# Side-chain changes in a minibinder designed against dephospho-CoA kinase

The target was a bacterial dephospho-CoA kinase, the enzyme that catalyses the last step of coenzyme A biosynthesis. Its binding site comprised a strand, neighbouring helices and several loop residues.

Target sequence: MVKWENYREKLEYLKKCFEEKECLSADVEVRLLLPGDEGFQLDRNVPYLLVRYYLDGDNYRERKIELFEYYLDKDIKELMSFLTALVKEFIAEVEQTEYGGG

Starting binder, 91 residues: GPSPEEKARRIRRFAERFRRFLEAAERGETSEELEEDIDAAAKAVPDDNVEKIFLLFRLMQDIRQALEAGEREDLARLIEKARTILRRLEQ

Modelled complex:
């Protein structure tokens, strides 16, 4: 089943957007991964955002945010706003856990 | 556009599908079929509910992950959060 391939153009655009995302700090990496990409880690054939917060060196915390068809069907500005909020939520969680509520 | 009655019916249909997923999760079960049924029903829901539906899809992922990790307290909390959002959606 290749449902995600119907959204390839939109997914490639999102991938570029997160590469250029200015709201990310130097400690945060966001990558959009498609089934078949190097480093793809899900057991399901669904695209996802891989969000990594680097604590020091190669020590990091990560979260995978799956991109459901419902998300991909929505207006790109609404989707970007929602995904950015989820990334920021993860960042806040890591900072609270690792740096004492900060 | 659709009447208020038709909008409410579409929302109830989506919520019914999502509740089936939640009930299955309480039994320790998930399936791609249930998630696909939810996705299909979500497409008919009026666009003024997008934020709640986005959050419900996020919760669906979190619930699946909690089941796979065997985290019972997290699972119960996530299910209750989803039920709360479903009730608000149906208001």
């Amino acid at each position: 089943m290749v449902k995600w391939e119907n959204y390839r153009e939109k997914l490639e655009y999102l991938k570029k957007c997160f590469e250029e995302k200015e709201c990310l700090s130097a400690d945060v990496e966001v990558r959009l991964l498609l089934p078949g990409d190097e480093g793809f880690q899900l057991d399901r054939n669904v695209p996802y955002l891989l969000v990594r917060y680097y604590l020091d060196g190669d020590n990091y915390r990560e979260r995978k945010i799956e991109l459901f068809e419902y998300y991909l069907d929505k207006d790109i500005k609404e989707l970007m706003s929602f995904l950015t909020a989820l990334v920021k939520e993860f960042i806040a969680e890591v900072e609270q856990t690792e740096y004492g509520g900060g | 556009g659709p009447s208020p009655e038709e909008k409410a019916r579409r929302i109830r249909r989506f919520a019914e599908r999502f509740r089936r997923f939640l009930e299955a999760a309480e039994r320790g079960e998930t399936s791609e079929e249930l998630e696909e049924d939810i996705d299909a029903a979500a497409k008919a829901v009026p666009d003024d509910n997008v934020e709640k539906i986005f959050l419900l899809f996020r919760l669906m992922q979190d619930i699946r992950q909690a089941l796979e990790a065997g985290e019972r307290e997290d699972l119960a909390r996530l299910i209750e959060k989803a039920r709360t959002i479903l009730r608000r959606l149906e208001q």

On the target, the strand from R63 to E66 led into F68, E69, Y70 and Y71, with R44, K74 and a helical surface running from E78 to E93 nearby. The starting binder faced this site mainly through helices 2 and 3. Each trial altered the best design so far, termed the incumbent. Binding was never measured, and all structures and outcomes described here were computed predictions.

## Trial 1. I53V

According to the model, I53V probably did not alter affinity for the target. The binder's I53, in helix 3, rested against target Y70, and valine preserved that contact despite being one carbon smaller. The starting design remained the incumbent.

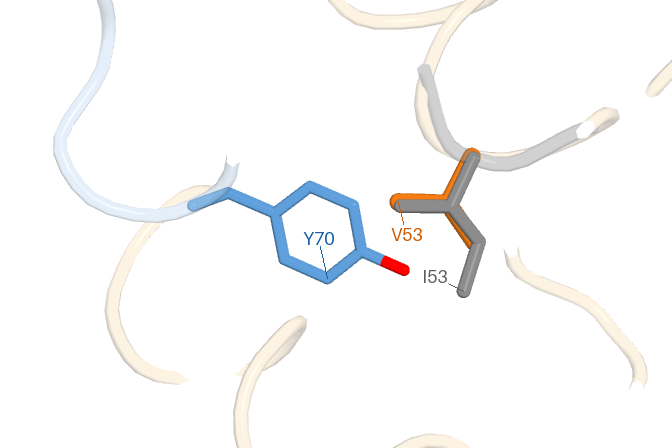
I53V beside target Y70, with the old side chain in gray, the new one in orange and the target in blue. Here and below, any dashes link polar atoms that lie close in one sampled model; some don't hold up in repeat predictions, and the text doesn't count them.

## Trial 2. F57N

As a result of F57N, predicted affinity fell, and the change was discarded. In helix 3, binder F57 lay against target F68, Y70 and Y71. Asparagine no longer reached Y70, and a small polar amide was presumably a poor partner for these aromatic rings. Binder E32 also lost its salt bridge to target R44, and binder Q61 its hydrogen bond to the backbone of target K64.

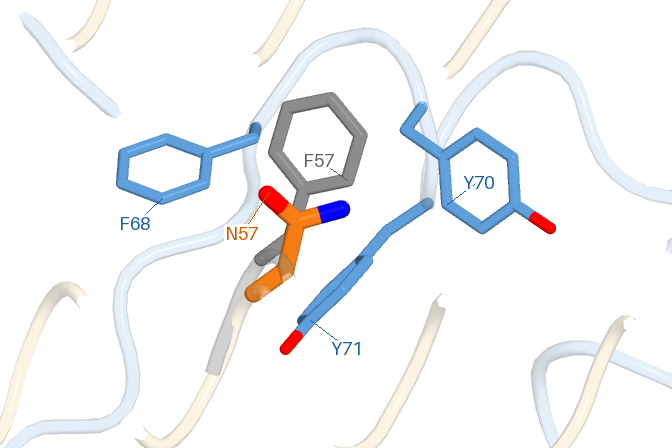
F57N among target F68, Y70 and Y71.

## Trial 3. E35Q, A42S, M60Y and R64E

The variant carrying E35Q, A42S, M60Y and R64E looked, in the model, like a far worse binder than the incumbent and was dropped. In binder helix 2, Q35 exchanged a salt bridge with target R44 for contact with F68, while S42 still met target Y70. In helix 3, Y60 stayed on target F68, and E64 paired with target R44 but placed negative charge beside E66, formerly its salt-bridge partner. Binder D39 also lost its hydrogen bond to the target backbone. No single change could be blamed.

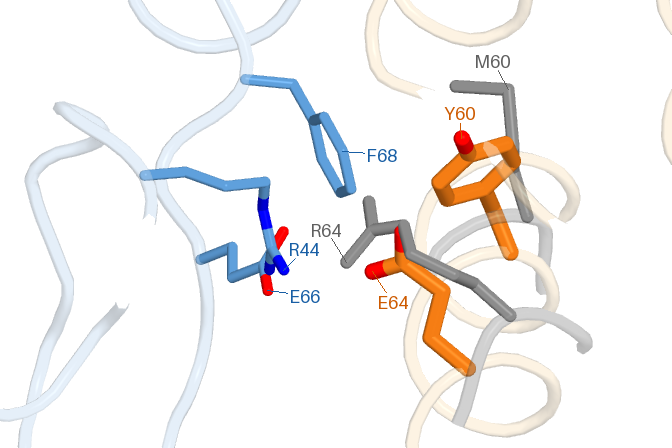
R64E and M60Y with target R44, E66 and F68.

## Trial 4. D39F

Once D39F was introduced, the binder was predicted to hold the target more loosely, so the incumbent stood. Binder D39, in helix 2, had hydrogen-bonded to the backbone of target Y70, although it lay near the similarly charged E69. Phenylalanine removed both interactions and leaned on target F68. The bulky ring apparently did not repay the loss of the hydrogen bond.

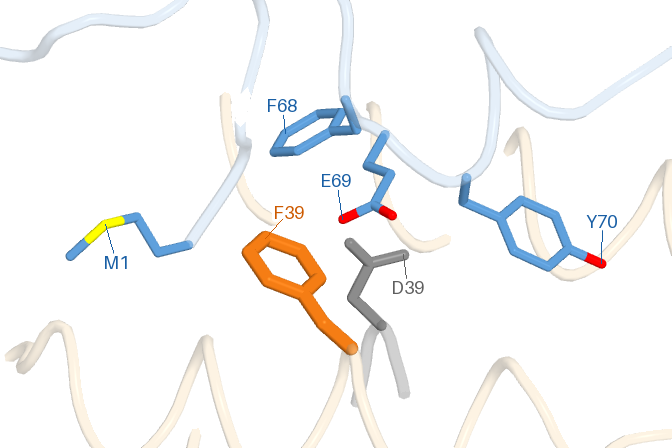
D39F near target F68, E69 and Y70.

## Trial 5. V50I

By the model's estimate, V50I probably left affinity unchanged, and it was not retained. At this helix 3 position, valine and isoleucine both lay against target K74, the extra carbon finding no new partner.

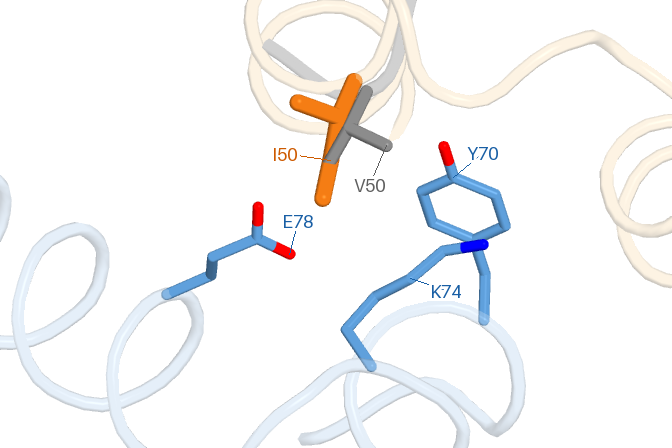
V50I with target Y70, K74 and E78.

## Trial 6. V50S, I53L, F54M and R58Q

With V50S, I53L, F54M and R58Q together, computed affinity was neither gained nor lost. All lay in binder helix 3. S50 replaced packing with hydrogen bonds to target K74 and E78, L53 stayed on target Y70, and M54 preserved contact with target Y70, Y71, K74 and F82. Q58 removed a positive charge near target R63 and reached L86. Binder E32 lost its salt bridge. The helix seemed tolerant of these replacements, although opposing effects may have cancelled, and none was carried forward.

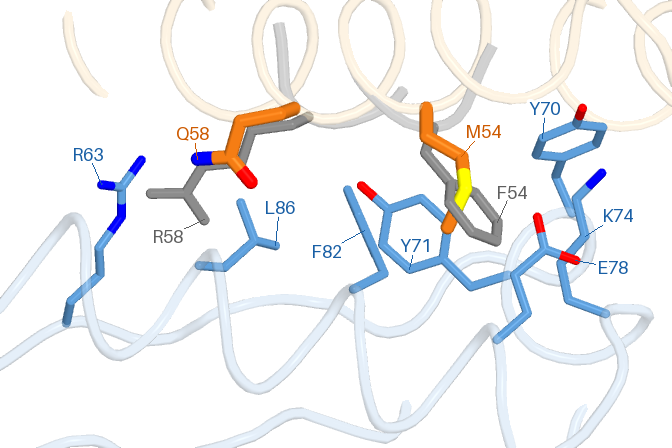
F54M and R58Q facing target R63, Y70, Y71, K74, F82 and L86.

## Trial 7. V50R

The V50R variant looked like neither a better nor a worse binder in the prediction. Arginine gave up valine's packing against target K74 and formed a salt bridge with target E78. The charge pair was apparently worth about as much as the contact it replaced, and the incumbent was kept.

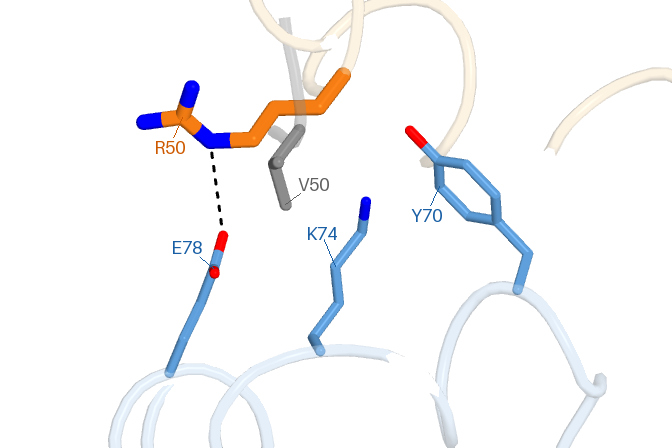
V50R with target Y70, K74 and E78.

## Trial 8. E32A, F54Y, R58L and R64F

Once E32A, F54Y, R58L and R64F were made, the modelled binder bound more loosely, and the set was rejected. A32 in helix 2 and F64 in helix 3 still touched target R44 but forfeited salt bridges to R44 and E66, respectively. Binder Y54 gained a hydrogen bond to target E78 while leaving K74. Binder L58 met target L86 but lacked the backbone hydrogen bond to Y71. The lost polar interactions may have outweighed the gains, though the changes were not separated.

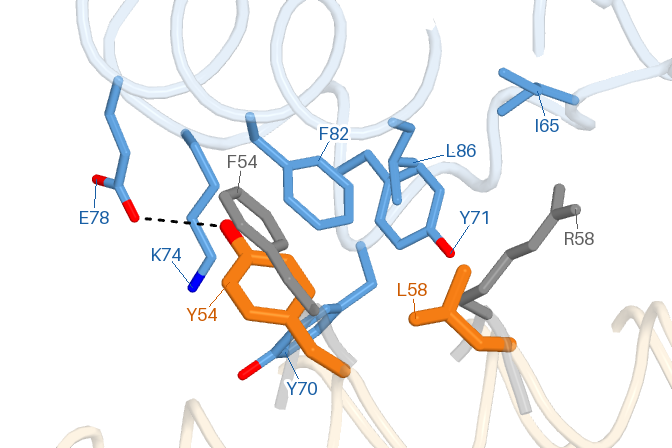
F54Y and R58L facing target Y70, Y71, K74, E78, F82 and L86.

## Trial 9. Q61K

Per the model, Q61K probably lowered affinity sharply, and it was set aside. From helix 3, binder Q61 had hydrogen-bonded to the target backbone at K64 and E66 and rested on F68. Lysine kept the bond to K64 but lost the bond to E66 and the F68 contact, while binder E32 lost its salt bridge. An amide both donates and accepts hydrogen bonds, whereas lysine only donates, which may explain why glutamine suited this strand.

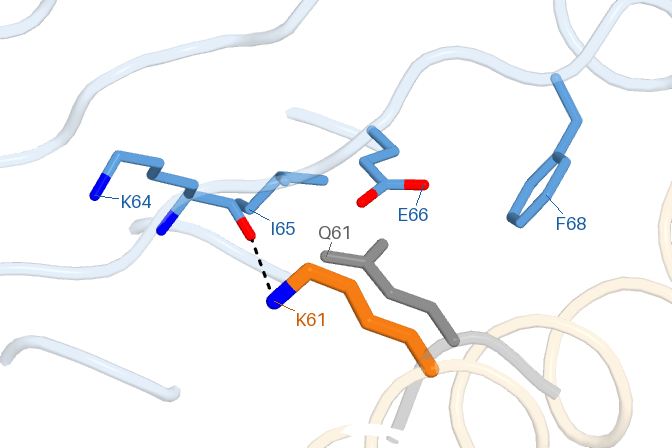
Q61K alongside target K64, I65, E66 and F68.

## Trial 10. A42L

As a result of A42L, much predicted affinity was lost, and alanine was retained. Binder A42, in helix 2, sat against target Y70. The variant could not be placed on the target with confidence, so its contacts were unknown. Leucine plausibly needed more room than a site holding a methyl group offered.

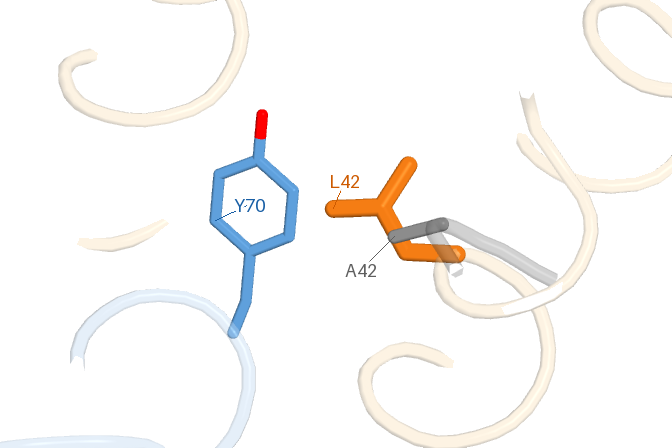
A42L next to target Y70.

## Trial 11. F57L

The F57L variant looked like a better binder in the model and became the incumbent. Leucine maintained contact with target F68, Y70 and Y71. Elsewhere, binder K43 gained a salt bridge with target D73, and binder D39 met target F68 and eased away from E69, although binder E32 lost its bridge to target R44. Together with F57N, this suggested that position 57 needed a hydrophobic side chain, and that one more compact than phenylalanine let its neighbours settle better.

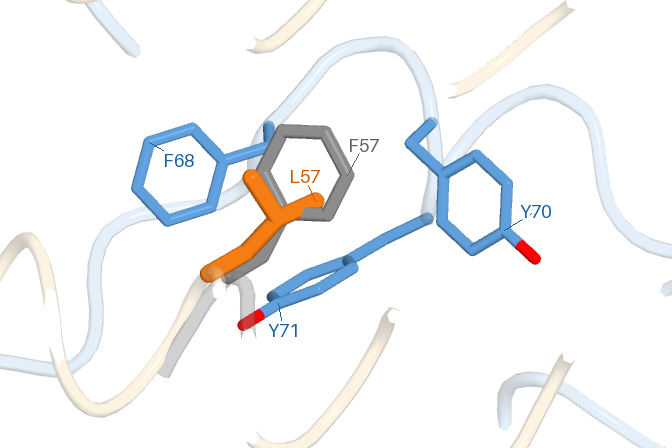
F57L among target F68, Y70 and Y71.

## Trial 12. K43Y

With K43Y in place, the binder was expected to bind far more loosely, and the change was discarded. Binder K43, in helix 2, had formed salt bridges with target E69 and D73. Tyrosine touched both and hydrogen-bonded to E69, but could not offset their charge, and binder D39 again lay close to E69. This acidic patch appeared to favor a cation.

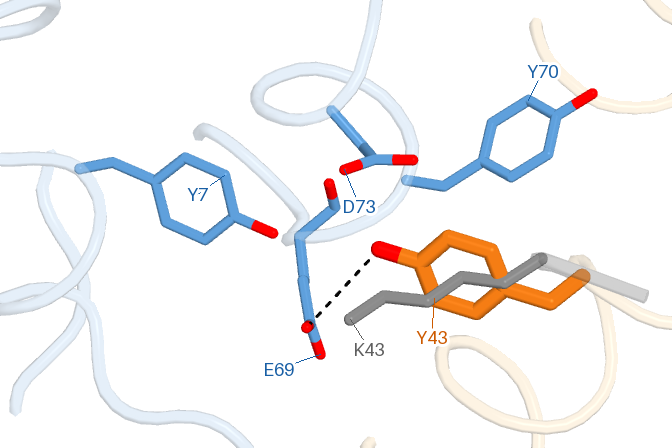
K43Y with target Y7, E69, Y70 and D73.

## Trial 13. E36D

The model indicated that E36D probably had no effect on affinity. In helix 2, binder E36 only grazed target K3, and the shorter aspartate similarly brushed target M1. The result fitted a peripheral position, and the incumbent stood.

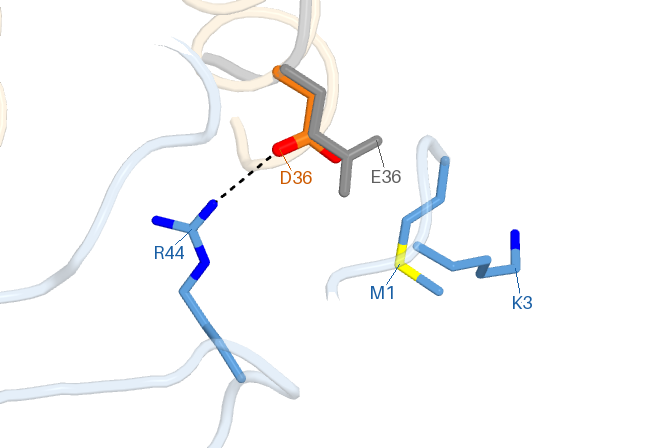
E36D near target M1, K3 and R44.

## Trial 14. M60E

Following M60E, computed affinity fell steeply, so methionine was kept. Binder M60, in helix 3, had lain against target F68, and no reliable bound arrangement emerged for the variant. A likely cause was the cost of stripping water from a carboxylate to set it against a nonpolar ring.

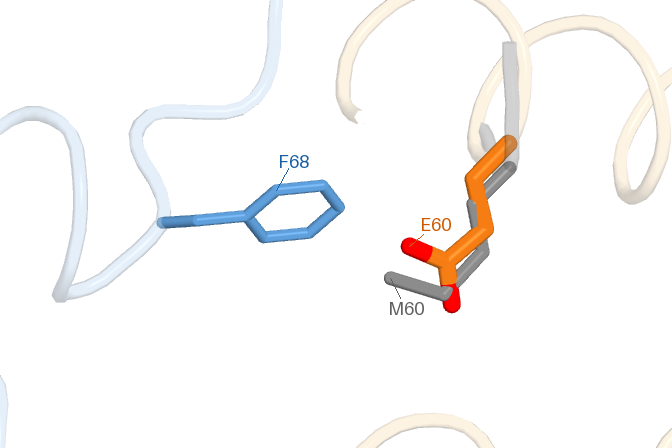
M60E next to target F68.

## Trial 15. V50I

The V50I variant, now built on F57L, looked no better or worse than the incumbent in the prediction. Isoleucine again matched valine's contact with target K74. Binder loop residue D47 gained a salt bridge to the same lysine without evident benefit, and the change was not kept.

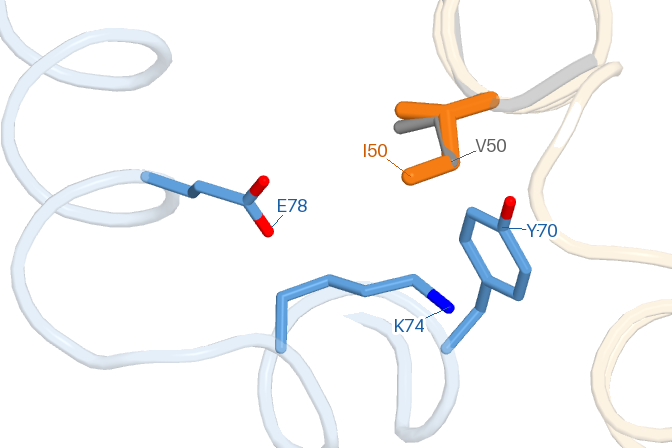
V50I beside target Y70, K74 and E78.

## Trial 16. I53F, F54D, Q61K and R64A

Once I53F, F54D, Q61K and R64A were combined in helix 3, predicted binding became far looser, and the set was rejected. The variant's placement was uncertain, leaving only the former contacts as a guide. F53 added bulk at target Y70, D54 put charge where phenylalanine had met target Y70, Y71, K74, E78 and F82, and A64 could not form a salt bridge with target E66. Q61K had been very damaging alone and might have sufficed.

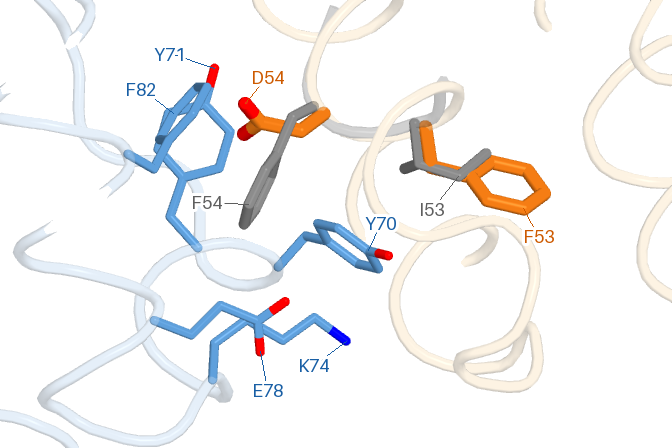
F54D and I53F laid onto the earlier design's pose, with target Y70, Y71, K74, E78 and F82.

## Trial 17. R58A

According to the model, R58A probably raised affinity, and it joined F57L in the incumbent. In helix 3, binder R58 had paired with target E89 but lay near the positive R63. Alanine shed both interactions while keeping the backbone hydrogen bond to target Y71 and the contact with L86. Binder F54 gained its own backbone bond to Y71 and reached target L79, and binder D47 bridged to target K74, though binder Q61 lost its bond to target K64. Removing bulk and repulsion may have allowed a closer fit.

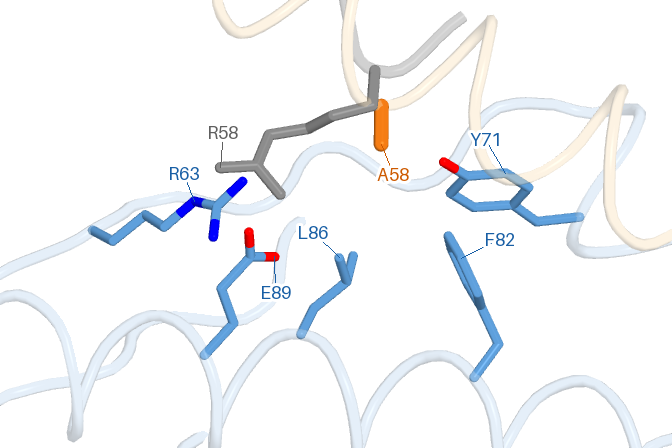
R58A facing target R63, Y71, F82, L86 and E89.

## Trial 18. D39L, V45I, I53L and D62R

As a result of D39L, V45I, I53L and D62R, predicted affinity was gained, and all were carried forward. In binder helix 2, L39 stayed on target F68, giving up hydrogen bonds to the target backbone but also the repulsion from E69. Binder loop residue 45 made no stable contact in either form, and L53 remained on target Y70. In helix 3, R62 traded a salt bridge with target R63 for one with E93, while staying near R63's like charge. Binder Q65 gained a hydrogen bond to target E66, and binder K43 lost its bridge to target D73. Leucine may have fitted position 39 better than phenylalanine had, but no individual change could be credited.

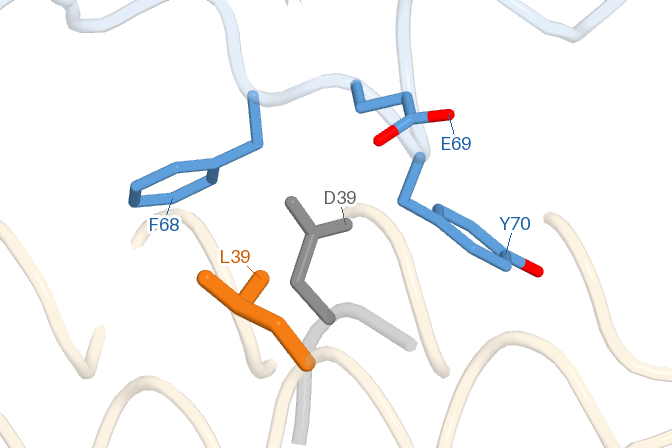
D39L near target F68, E69 and Y70.

## The resulting design and the target's preferences

The best design came from trial 18 and carried D39L, V45I, I53L, F57L, R58A and D62R. It was predicted to bind far better than the starting design, with a confidently modelled interface.

Final sequence: GPSPEEKARRIRRFAERFRRFLEAAERGETSEELEEDILAAAKAIPDDNVEKLFLLLALMQRIRQALEAGEREDLARLIEKARTILRRLEQ

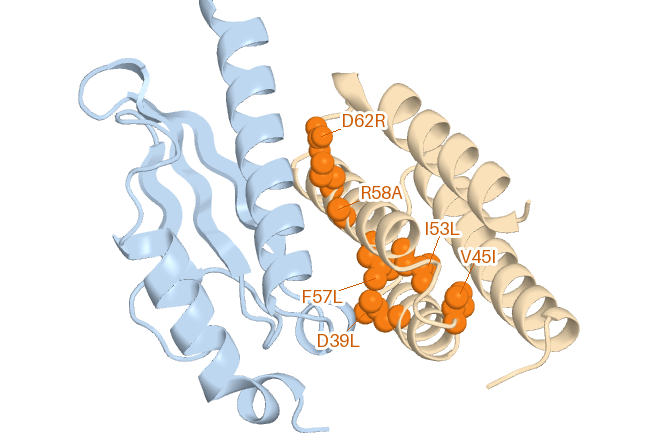
The final complex, with the target in pale blue, the binder in pale orange and side chains differing from the start as orange spheres.

The predictions favored nonpolar cover for target F68, Y70, Y71 and F82, supplied by binder L39, A42, L53, F54, L57 and M60. Size appeared to matter: alanine was preferred to leucine at 42 and to arginine at 58, and leucine to phenylalanine at 57. Around this core, they favored a positive residue at binder position 43 facing target E69, and glutamine at 61 bonding to the target strand. Salt bridges from binder E35 to target R44 and from binder R64 to target E66 persisted, although their value was never isolated. Binder positions 36, 50 and 53 tolerated modest variation.

The predictions argued against charge at binder position 60, a small polar residue at 57, added bulk at 42, lysine at 61, and aromatic rings at 39 or 43. Overall, they favored compact hydrophobic side chains on the target's aromatic patch, bordered by polar groups matched to its charges and exposed backbone.